The target is a DUF4747 family protein from Acinetobacter, possibly a single domain of it.

Target sequence: MKNEKFLEKQGTYTYTGYNLTIHPHKTPEVYIDFFEFILKEKFFLSTGFRTYHLALHDLNYLDINNKLTGLYGSLVRYENLLPSQFIDLNTGKTPEDLKLNIASNIKYKPTFFHFIFFPENHKIIFELENERSTISYNVVLQFFKKILDSDKFKVKFTSGEVHT

Starting minibinder sequence: LTPEEKEEIREILEAAIVFLRRRGRKRTVVRLPLVKGRSEEDQRAYVERAIAELQEQYGVRATPRFERDGDDLIITVEKSA

Structure prediction before any mutation:
């Protein structure tokens, strides 16, 4: 396994940039509206054979009196709680009759990946690696692409692109 | 360093400083690739200047410390007591 570089990076943060463009509205305010729309509509992406899910967790402003200064927030990667995630120590196997009584909005193993977005530069700087976890730059890219391809996005915004 | 290289580096450092100030981190360690064909000394000098400017902009006091790991510059930024 090729995890030795990740162990050397413990406590290390790795960043990458994405360029985001929304058409035809080229004023910076459209980008504020876009991120607020993502949070409000609760978009998510499923990956890893649908084991992992990614969603916008929070959105904050660098300056509340001038939102164009910048946005920051996080994506949360989480799992649905599934019987297959458990082991019966008596049998050494997945429990056959596990029934979970947990509300459907409660999720499992949240990991947070931070970002900052600069509306005037159209730049998202994303923290792909934190002290405990990594996320693929392509998974983050696909999260935004899924939103840009959605009917809800196209109704409210005309079109958009994201790339590295 | 070109203006584009400086801008990319500064944006990454700005993210690190913002998260240090706004997300309650006491310490961050940033891995930056060394720019091919550029002096490591020049890149370190620019990082020091950028961090100093960002510390003033965001109201945080943190001193960078540098290490090299192969083709990467490792920058530890820790809040002062």
């Amino acid at each position: 396994m090729k995890n030795e570089k990740f162990l050397e990076k413990q406590g290390t943060y790795t960043y990458t940039g994405y360029n985001l463009t929304i058409h035809p509205h080229k004023t910076p305010e459209v980008y504020i509206d876009f991120f607020e729309f993502i949070l409000k509509e609760k978009f998510f992406l499923s990956t890893g054979f649908r084991t992992y899910h990614l969603a916008l967790h929070d959105l904050n402003y660098l300056d509340i009196n001038n939102k164009l200064t910048g946005l920051y927030g996080s994506l949360v990667r989480y799992e649905n709680l599934l019987p297959s995630q458990f082991i019966d120590l008596n049998t050494g196997k997945t429990p056959e009759d596990l029934k979970l009584n947990i509300a459907s909005n409660i999720k499992y193993k949240p990991t947070f990946f931070h970002f900052i977005f600069f509306p005037e530069n159209h730049k998202i700087i994303f923290e792909l690696e934190n002290e405990r976890s990594t996320i693929s730059y392509n998974v983050v890219l696909q999260f935004f692409k899924k939103i840009l391809d959605s009917d809800k996005f196209k109704v409210k915004f005309t079109s958009g692109e994201v790339h590295t | 360093l070109t203006p584009e290289e400086k801008e990319e580096i500064r944006e990454i450092l700005e993210a690190a400083i913002v998260f240090l100030r706004r997300r309650g981190r006491k310490r961050t360690v940033v891995r930056l690739p060394l720019v091919k064909g550029r002096s490591e000394e020049d890149q370190r000098a620019y990082v020091e200047r950028a961090i100093a400017e960002l510390q003033e902009q965001y109201g945080v006091r943190a001193t960078p410390r540098f290490e090299r790991d192969g083709d990467d510059l490792i920058i530890t930024v820790e809040k002062s007591a």

Every structure and every change in binding described here is a computational prediction, unconfirmed by measurement.

The first variant changes the binder's phenylalanine 19 to tyrosine. In the starting design, which serves as the template, this first-helix residue rests against the target's Tyr15, His114, Phe115 and Glu127. Given this edit, the variant is expected to fall short of the template in binding the target. Of those partners, Tyr19 keeps only His114. The added hydroxyl probably fits poorly here and nudges the ring out of place.

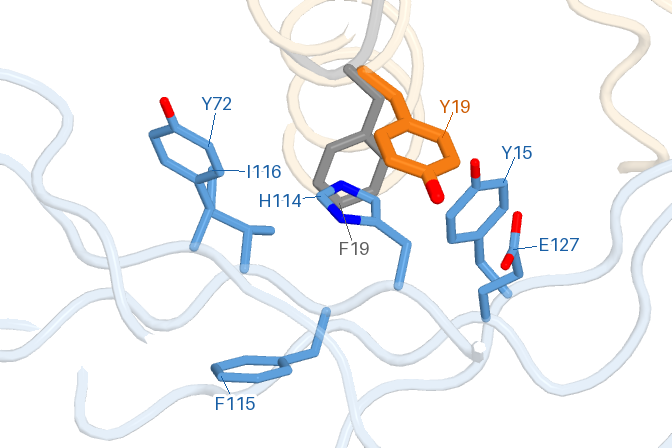
Phenylalanine 19 to tyrosine, with the old side chain in gray, the new one in orange, and target residues including Tyr15, His114 and Phe115 in blue. Each close-up shows one of several predicted models, with close polar atoms joined by dashes; some don't hold up in repeat predictions, and the text doesn't count them.

The next edit is arginine 25 to tyrosine, in the loop after the binder's first helix. The arginine lies against the target's Tyr13 and forms a salt bridge with its Glu127. For this variant, the predicted affinity holds about steady. Tyr25 touches the target's Lys9 and Tyr13 and hydrogen-bonds to its His114 and Glu127, which may make up for the lost charge pair. With no clear gain, the template keeps arginine.

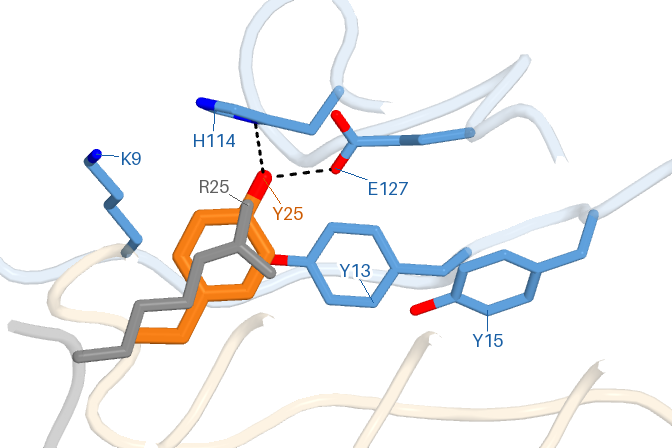
Arginine 25 to tyrosine, beside the target's Tyr13, His114 and Glu127.

Back on the first helix, glutamate 11 is changed to glutamine. The glutamate pairs with the target's Lys123 and touches its Ile125. When glutamine is introduced, the complex is predicted to be tighter. Gln11 trades those contacts for packing against the target's Phe118 and a hydrogen bond to its Asn121, which the binder's Glu7 now also bonds to. A neutral amide may be easier than a charge to tuck against this partly nonpolar surface. This variant becomes the template.

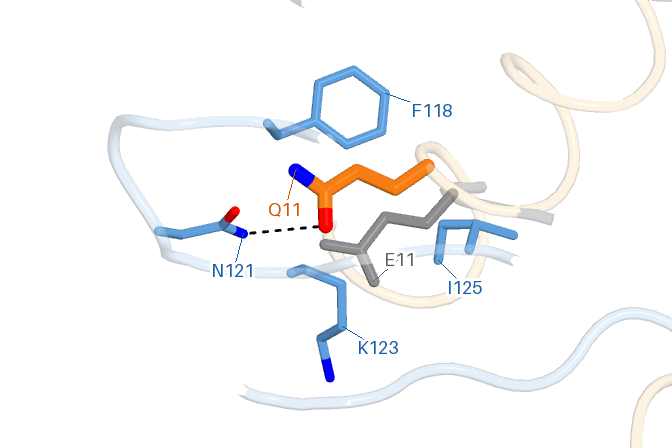
Glutamate 11 to glutamine, with the target's Phe118, Asn121, Lys123 and Ile125.

On the binder's second helix, tyrosine 58 is changed to arginine. The tyrosine only grazes the target's Leu62. Scoring of this edit places its predicted binding below the template's. Arg58 merely brushes the target's Leu62 and Thr69, and the binder's Gln11 loses its bond to the target's Asn121. Such light contact explains little, though the tyrosine may help support the binder's own fold. It stays.

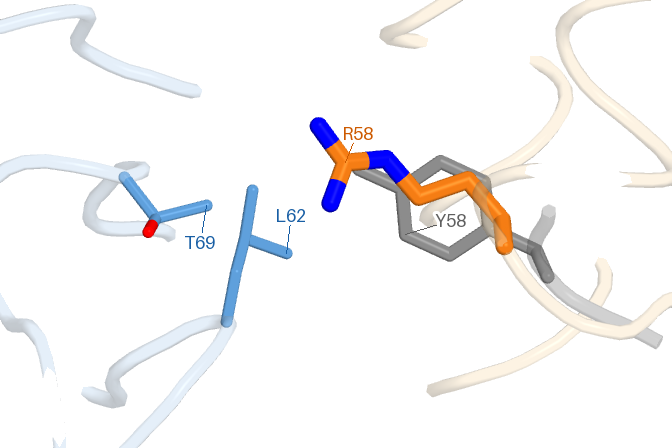
Tyrosine 58 to arginine, near the target's Leu62 and Thr69.

Another variant changes arginine 25 to glycine. In the current template, this arginine contacts the target's Tyr13, His114 and Glu127. Given glycine, the variant is expected to fall far short of the template in binding. Gly25 holds no lasting contact, the binder shifts on the target, and its Arg23 loses a salt bridge to the target's Asp58. Removing the side chain probably frees an anchor while also making the loop floppier.

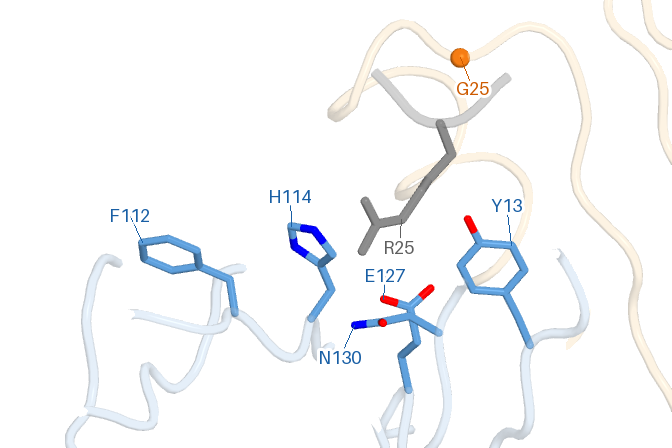
Arginine 25 to glycine, with the target's Tyr13, His114 and Glu127.

At the same position, arginine 25 to isoleucine replaces the side chain that spans those three target residues with a branched hydrocarbon. For this variant, the predicted affinity declines. Ile25 hardly reaches the target's His114 and Glu127. Taken with the tyrosine and glycine results, this suggests that the position needs reach and a hydrogen-bonding tip, though not necessarily a charge. Arg25 remains.

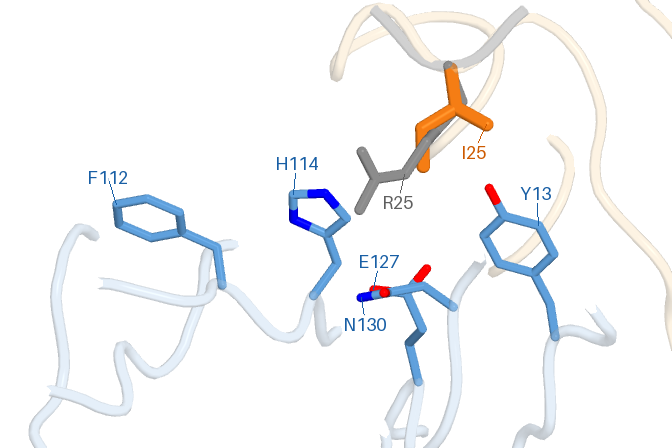
Arginine 25 to isoleucine, with the target's Tyr13, His114 and Glu127.

Near the start of the first helix, glutamate 7 is changed to aspartate. The glutamate hydrogen-bonds to the target's Asn121. When aspartate is introduced, the modelled complex is weaker. Asp7 carries the same charge but makes no stable contact with the target. Being one methylene shorter, it probably cannot span the gap, and the edit is dropped.

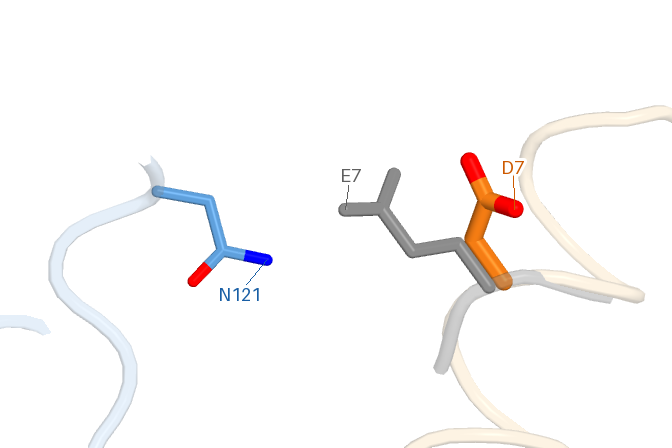
Glutamate 7 to aspartate, near the target's Asn121.

On the binder's first strand, valine 29 is changed to glutamate. The valine sits against the target's Thr12, while its backbone hydrogen-bonds to that of the target's Tyr13. Scoring of this edit puts it below the template in predicted binding. Glu29 preserves both contacts and adds a hydrogen bond to Thr12, so the local contacts do not explain the decline. Valine's stronger preference for strand geometry may matter, and it is retained.

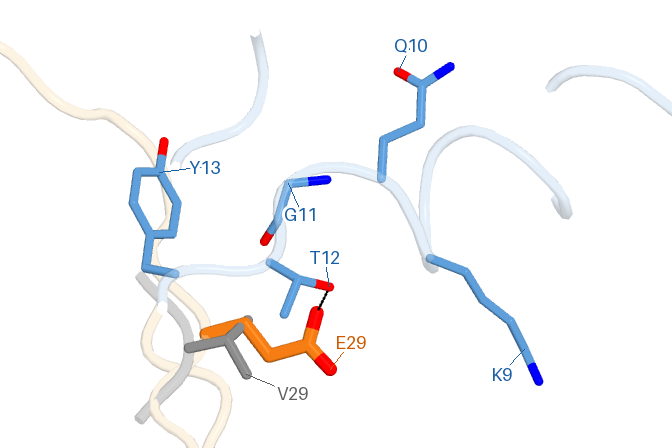
Valine 29 to glutamate, alongside the target's Thr12 and Tyr13.

The next edit is glutamate 14 to lysine, on the first helix, where the glutamate leans on the target's Phe118. Given this charge reversal, the variant is expected to bind far less well than the template. Lys14 still leans on Phe118, although the binder's Gln11 loses its bond to the target's Asn121. That hardly accounts for so large a drop. Longer-range electrostatics, or charge pairing within the binder, may favor the glutamate, which stays.

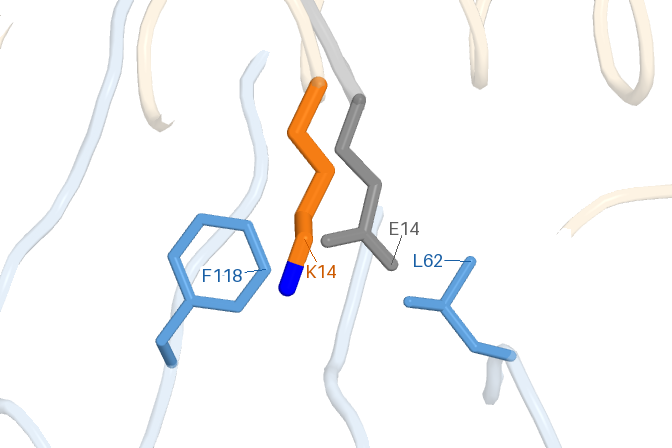
Glutamate 14 to lysine, with the target's Leu62 and Phe118.

Changing valine 29 to phenylalanine puts a ring where the valine meets the target's Thr12 and Tyr13. For this variant, the computed affinity declines. Phe29 keeps the backbone hydrogen bond and spreads over the target's Gln10, Thr12 and Tyr13, while the binder's Arg22 loses its packing against the target's Leu62. Touching more residues need not mean a better fit, and the edit is not kept.

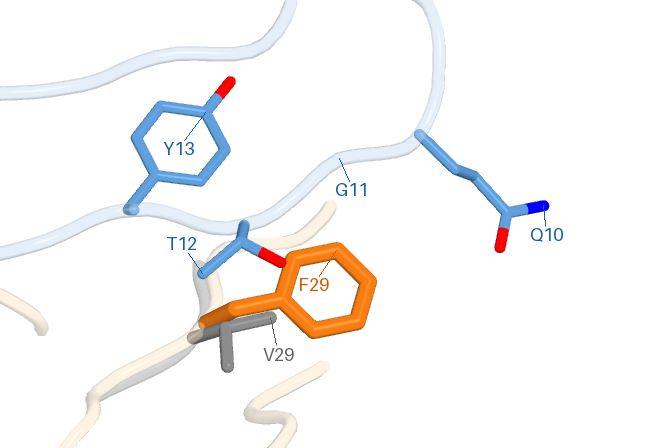
Valine 29 to phenylalanine, beside the target's Gln10, Thr12 and Tyr13.

Next, phenylalanine 19 is changed to tryptophan. In the template, the phenylalanine nestles among the target's Tyr15, His114 and Phe115. When tryptophan is introduced, the complex is predicted to be weaker. Trp19 retains His114 and Phe115 but, like tyrosine before it, loses Tyr15. The site seems to suit the size and shape of a plain phenyl ring, so Phe19 remains.

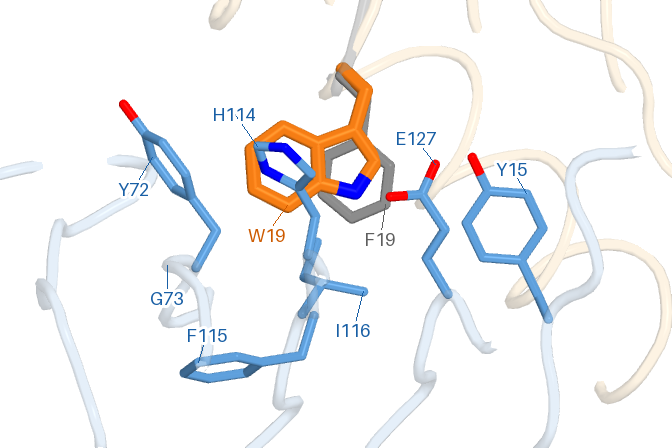
Phenylalanine 19 to tryptophan, among the target's Tyr15, His114 and Phe115.

On the first strand, threonine 28 is changed to arginine. The threonine lies against the target's Tyr13. Scoring of this edit places its predicted binding far below the template's. Arg28 keeps that contact and gains a salt bridge to the target's Glu127, but the binder's Arg22 lets go of the target's Leu62, and its Arg23 leaves the target's Tyr72. The long side chain may crowd the binder's Arg25, which already pairs with Glu127, and unsettle the helix end. The threonine stays.

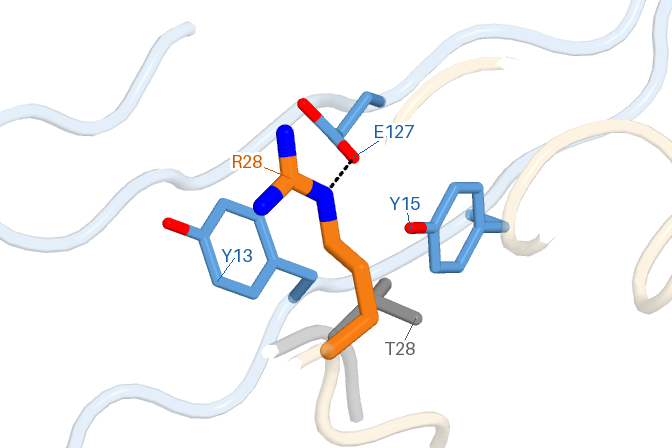
Threonine 28 to arginine, with the target's Tyr13, Tyr15 and Glu127.

Valine 29 to threonine swaps a methyl for a hydroxyl in the residue that contacts the target's Thr12 and Tyr13. Given this edit, the variant is expected to trail the template in binding. Thr29 makes the same contacts and also suits strands, so neither consideration explains the result. Together, the substitutions here suggest a preference for a side chain that is both compact and nonpolar. Val29 is kept.

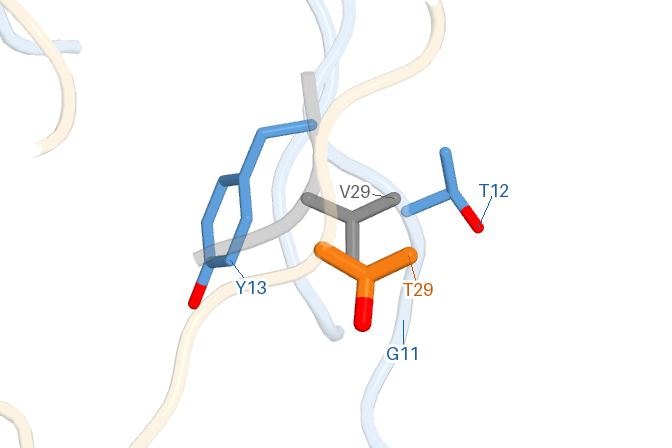
Valine 29 to threonine, alongside the target's Gly11, Thr12 and Tyr13.

Phenylalanine 19 to arginine replaces the ring that sits among the target's Tyr15, His114 and Phe115. For this variant, the predicted affinity falls sharply. Arg19 leaves Tyr15 and Phe115, touches the target's Tyr13 and forms a salt bridge with its Glu127. The binder shifts, and its Arg23 parts from the target's Asp58. The new charge pair apparently cannot replace the aromatic packing, and the edit is discarded.

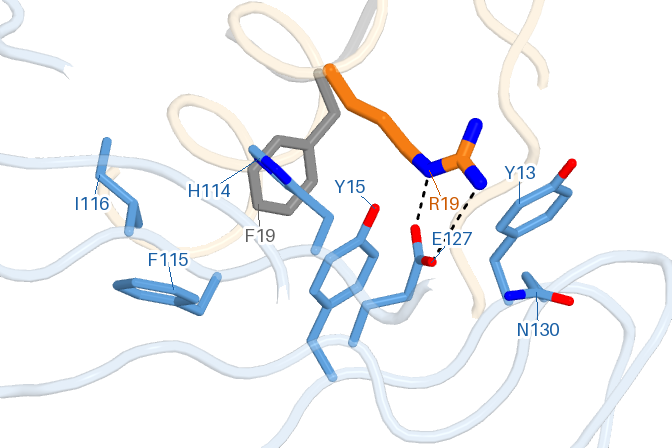
Phenylalanine 19 to arginine, with the target's Tyr13, Tyr15, His114 and Glu127.

At the end of the first helix, arginine 23 is changed to tyrosine. The arginine forms a salt bridge with the target's Asp58 and lies across its Tyr72 and His114. When tyrosine is introduced, the modelled complex is tighter. Tyr23 keeps that packing and hydrogen-bonds to the target's Asp58 and Asn60. A rigid ring with a polar tip probably serves both the aromatic and the polar parts of this patch, with less flexibility to give up on binding. This variant becomes the template.

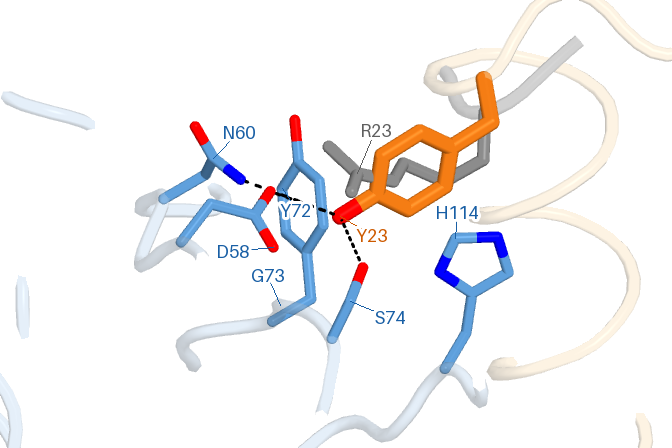
Arginine 23 to tyrosine, among the target's Asp58, Asn60, Tyr72 and His114.

The next edit is glutamate 7 to glutamine, at the residue that hydrogen-bonds to the target's Asn121. Scoring of this edit places it above the template in predicted binding. Gln7 rests against Asn121 and bonds to both it and the target's Glu120, while the binder's Gln11 regains a bond to Asn121 that had lapsed with the Tyr23 edit. Unlike aspartate, glutamine keeps its reach, and its amide can donate a hydrogen bond where a carboxylate would likely be repelled by Glu120. The edit joins the template.

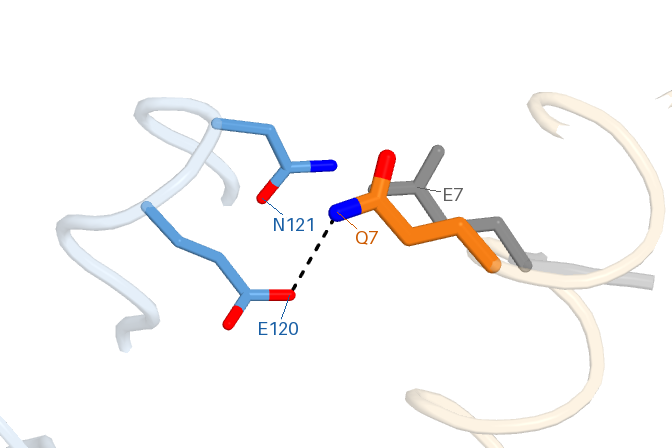
Glutamate 7 to glutamine, beside the target's Glu120 and Asn121.

Midway along the first helix, alanine 16 is changed to leucine. The alanine touches the target's Tyr15. Given leucine, the variant is expected to fall well short of the template in binding. Leu16 finds no consistent contact, the binder's neighboring Ala15 also loses the target's Tyr15, and its Gln7 loses the target's Asn121. There is probably too little room for leucine, so the helix sits less snugly. Ala16 stays.

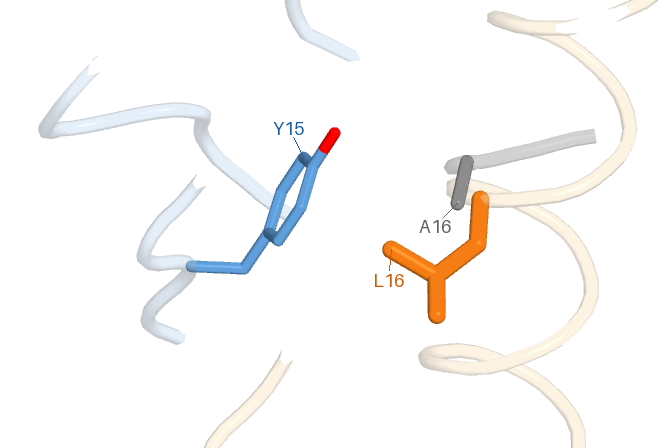
Alanine 16 to leucine, near the target's Tyr15.

One helical turn earlier, isoleucine 12 is changed to alanine. The isoleucine packs against the target's Tyr15 and Ile125. For this variant, the predicted affinity declines. Ala12 only skims the target's Thr14, Thr16 and Ile125, the binder shifts, and its Ala15 and Phe19 both lose the target's Tyr15. The isoleucine's bulk probably holds the helix in register, and it is retained.

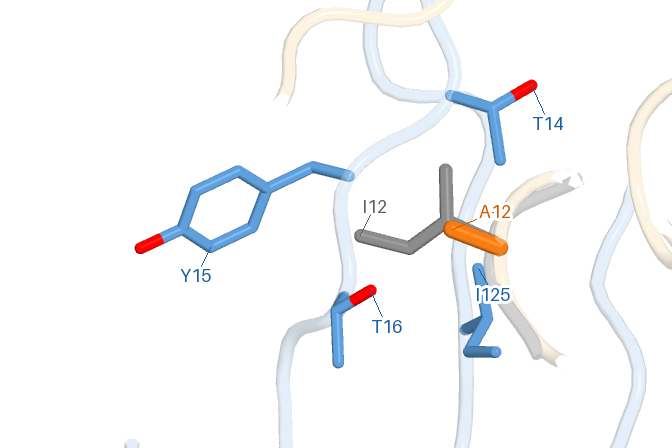
Isoleucine 12 to alanine, with the target's Thr14, Tyr15, Thr16 and Ile125.

The best design overall carries glutamate 11 to glutamine, arginine 23 to tyrosine and glutamate 7 to glutamine. It is predicted to bind far better than the starting design, and its interface is modelled with confidence.

Final sequence: LTPEEKQEIRQILEAAIVFLRRYGRKRTVVRLPLVKGRSEEDQRAYVERAIAELQEQYGVRATPRFERDGDDLIITVEKSA

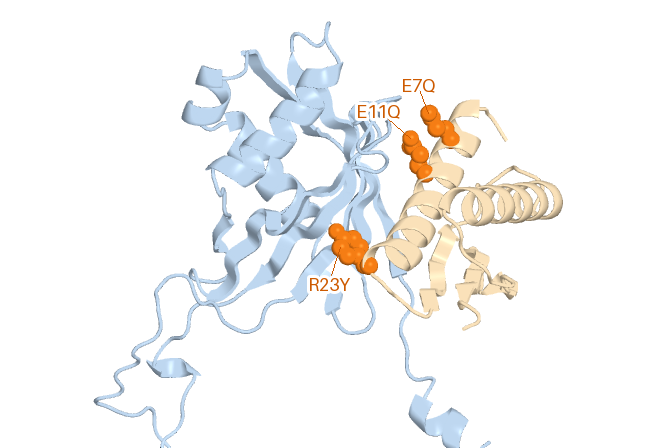
The whole final complex, with the target in pale blue, the binder in pale orange and the side chains that differ from the start as orange spheres.

Against this target, the predictions favor a helix laid across the strands that bear the target's Tyr15, Tyr72, His114, Ile116 and Ile125. The binder's nonpolar face should be closely fitted, with a bulky Ile12, a small Ala16 and the plain ring of Phe19 around the target's Tyr15, flanked by the binder's Ala15 and Val18. Beside the helix, the binder's Val29 and Arg31 pair through their backbones with the target's Tyr13, and compact, nonpolar valine fares best among the residues tried at 29.

Around that core, the predictions favor neutral glutamines at binder positions 7 and 11, facing the target's Glu120 and Asn121, and tyrosine at binder position 23, reaching the target's Asp58, Asn60 and Ser74. Binder position 25 needs a long hydrogen-bonding side chain, arginine or tyrosine, directed at the target's Glu127. The predictions count against shortening the binder's residues 7, 12 or 25, enlarging 16 or 19, reversing the charge at 14, and placing arginine at 19, 28 or 58, even where it gains a salt bridge.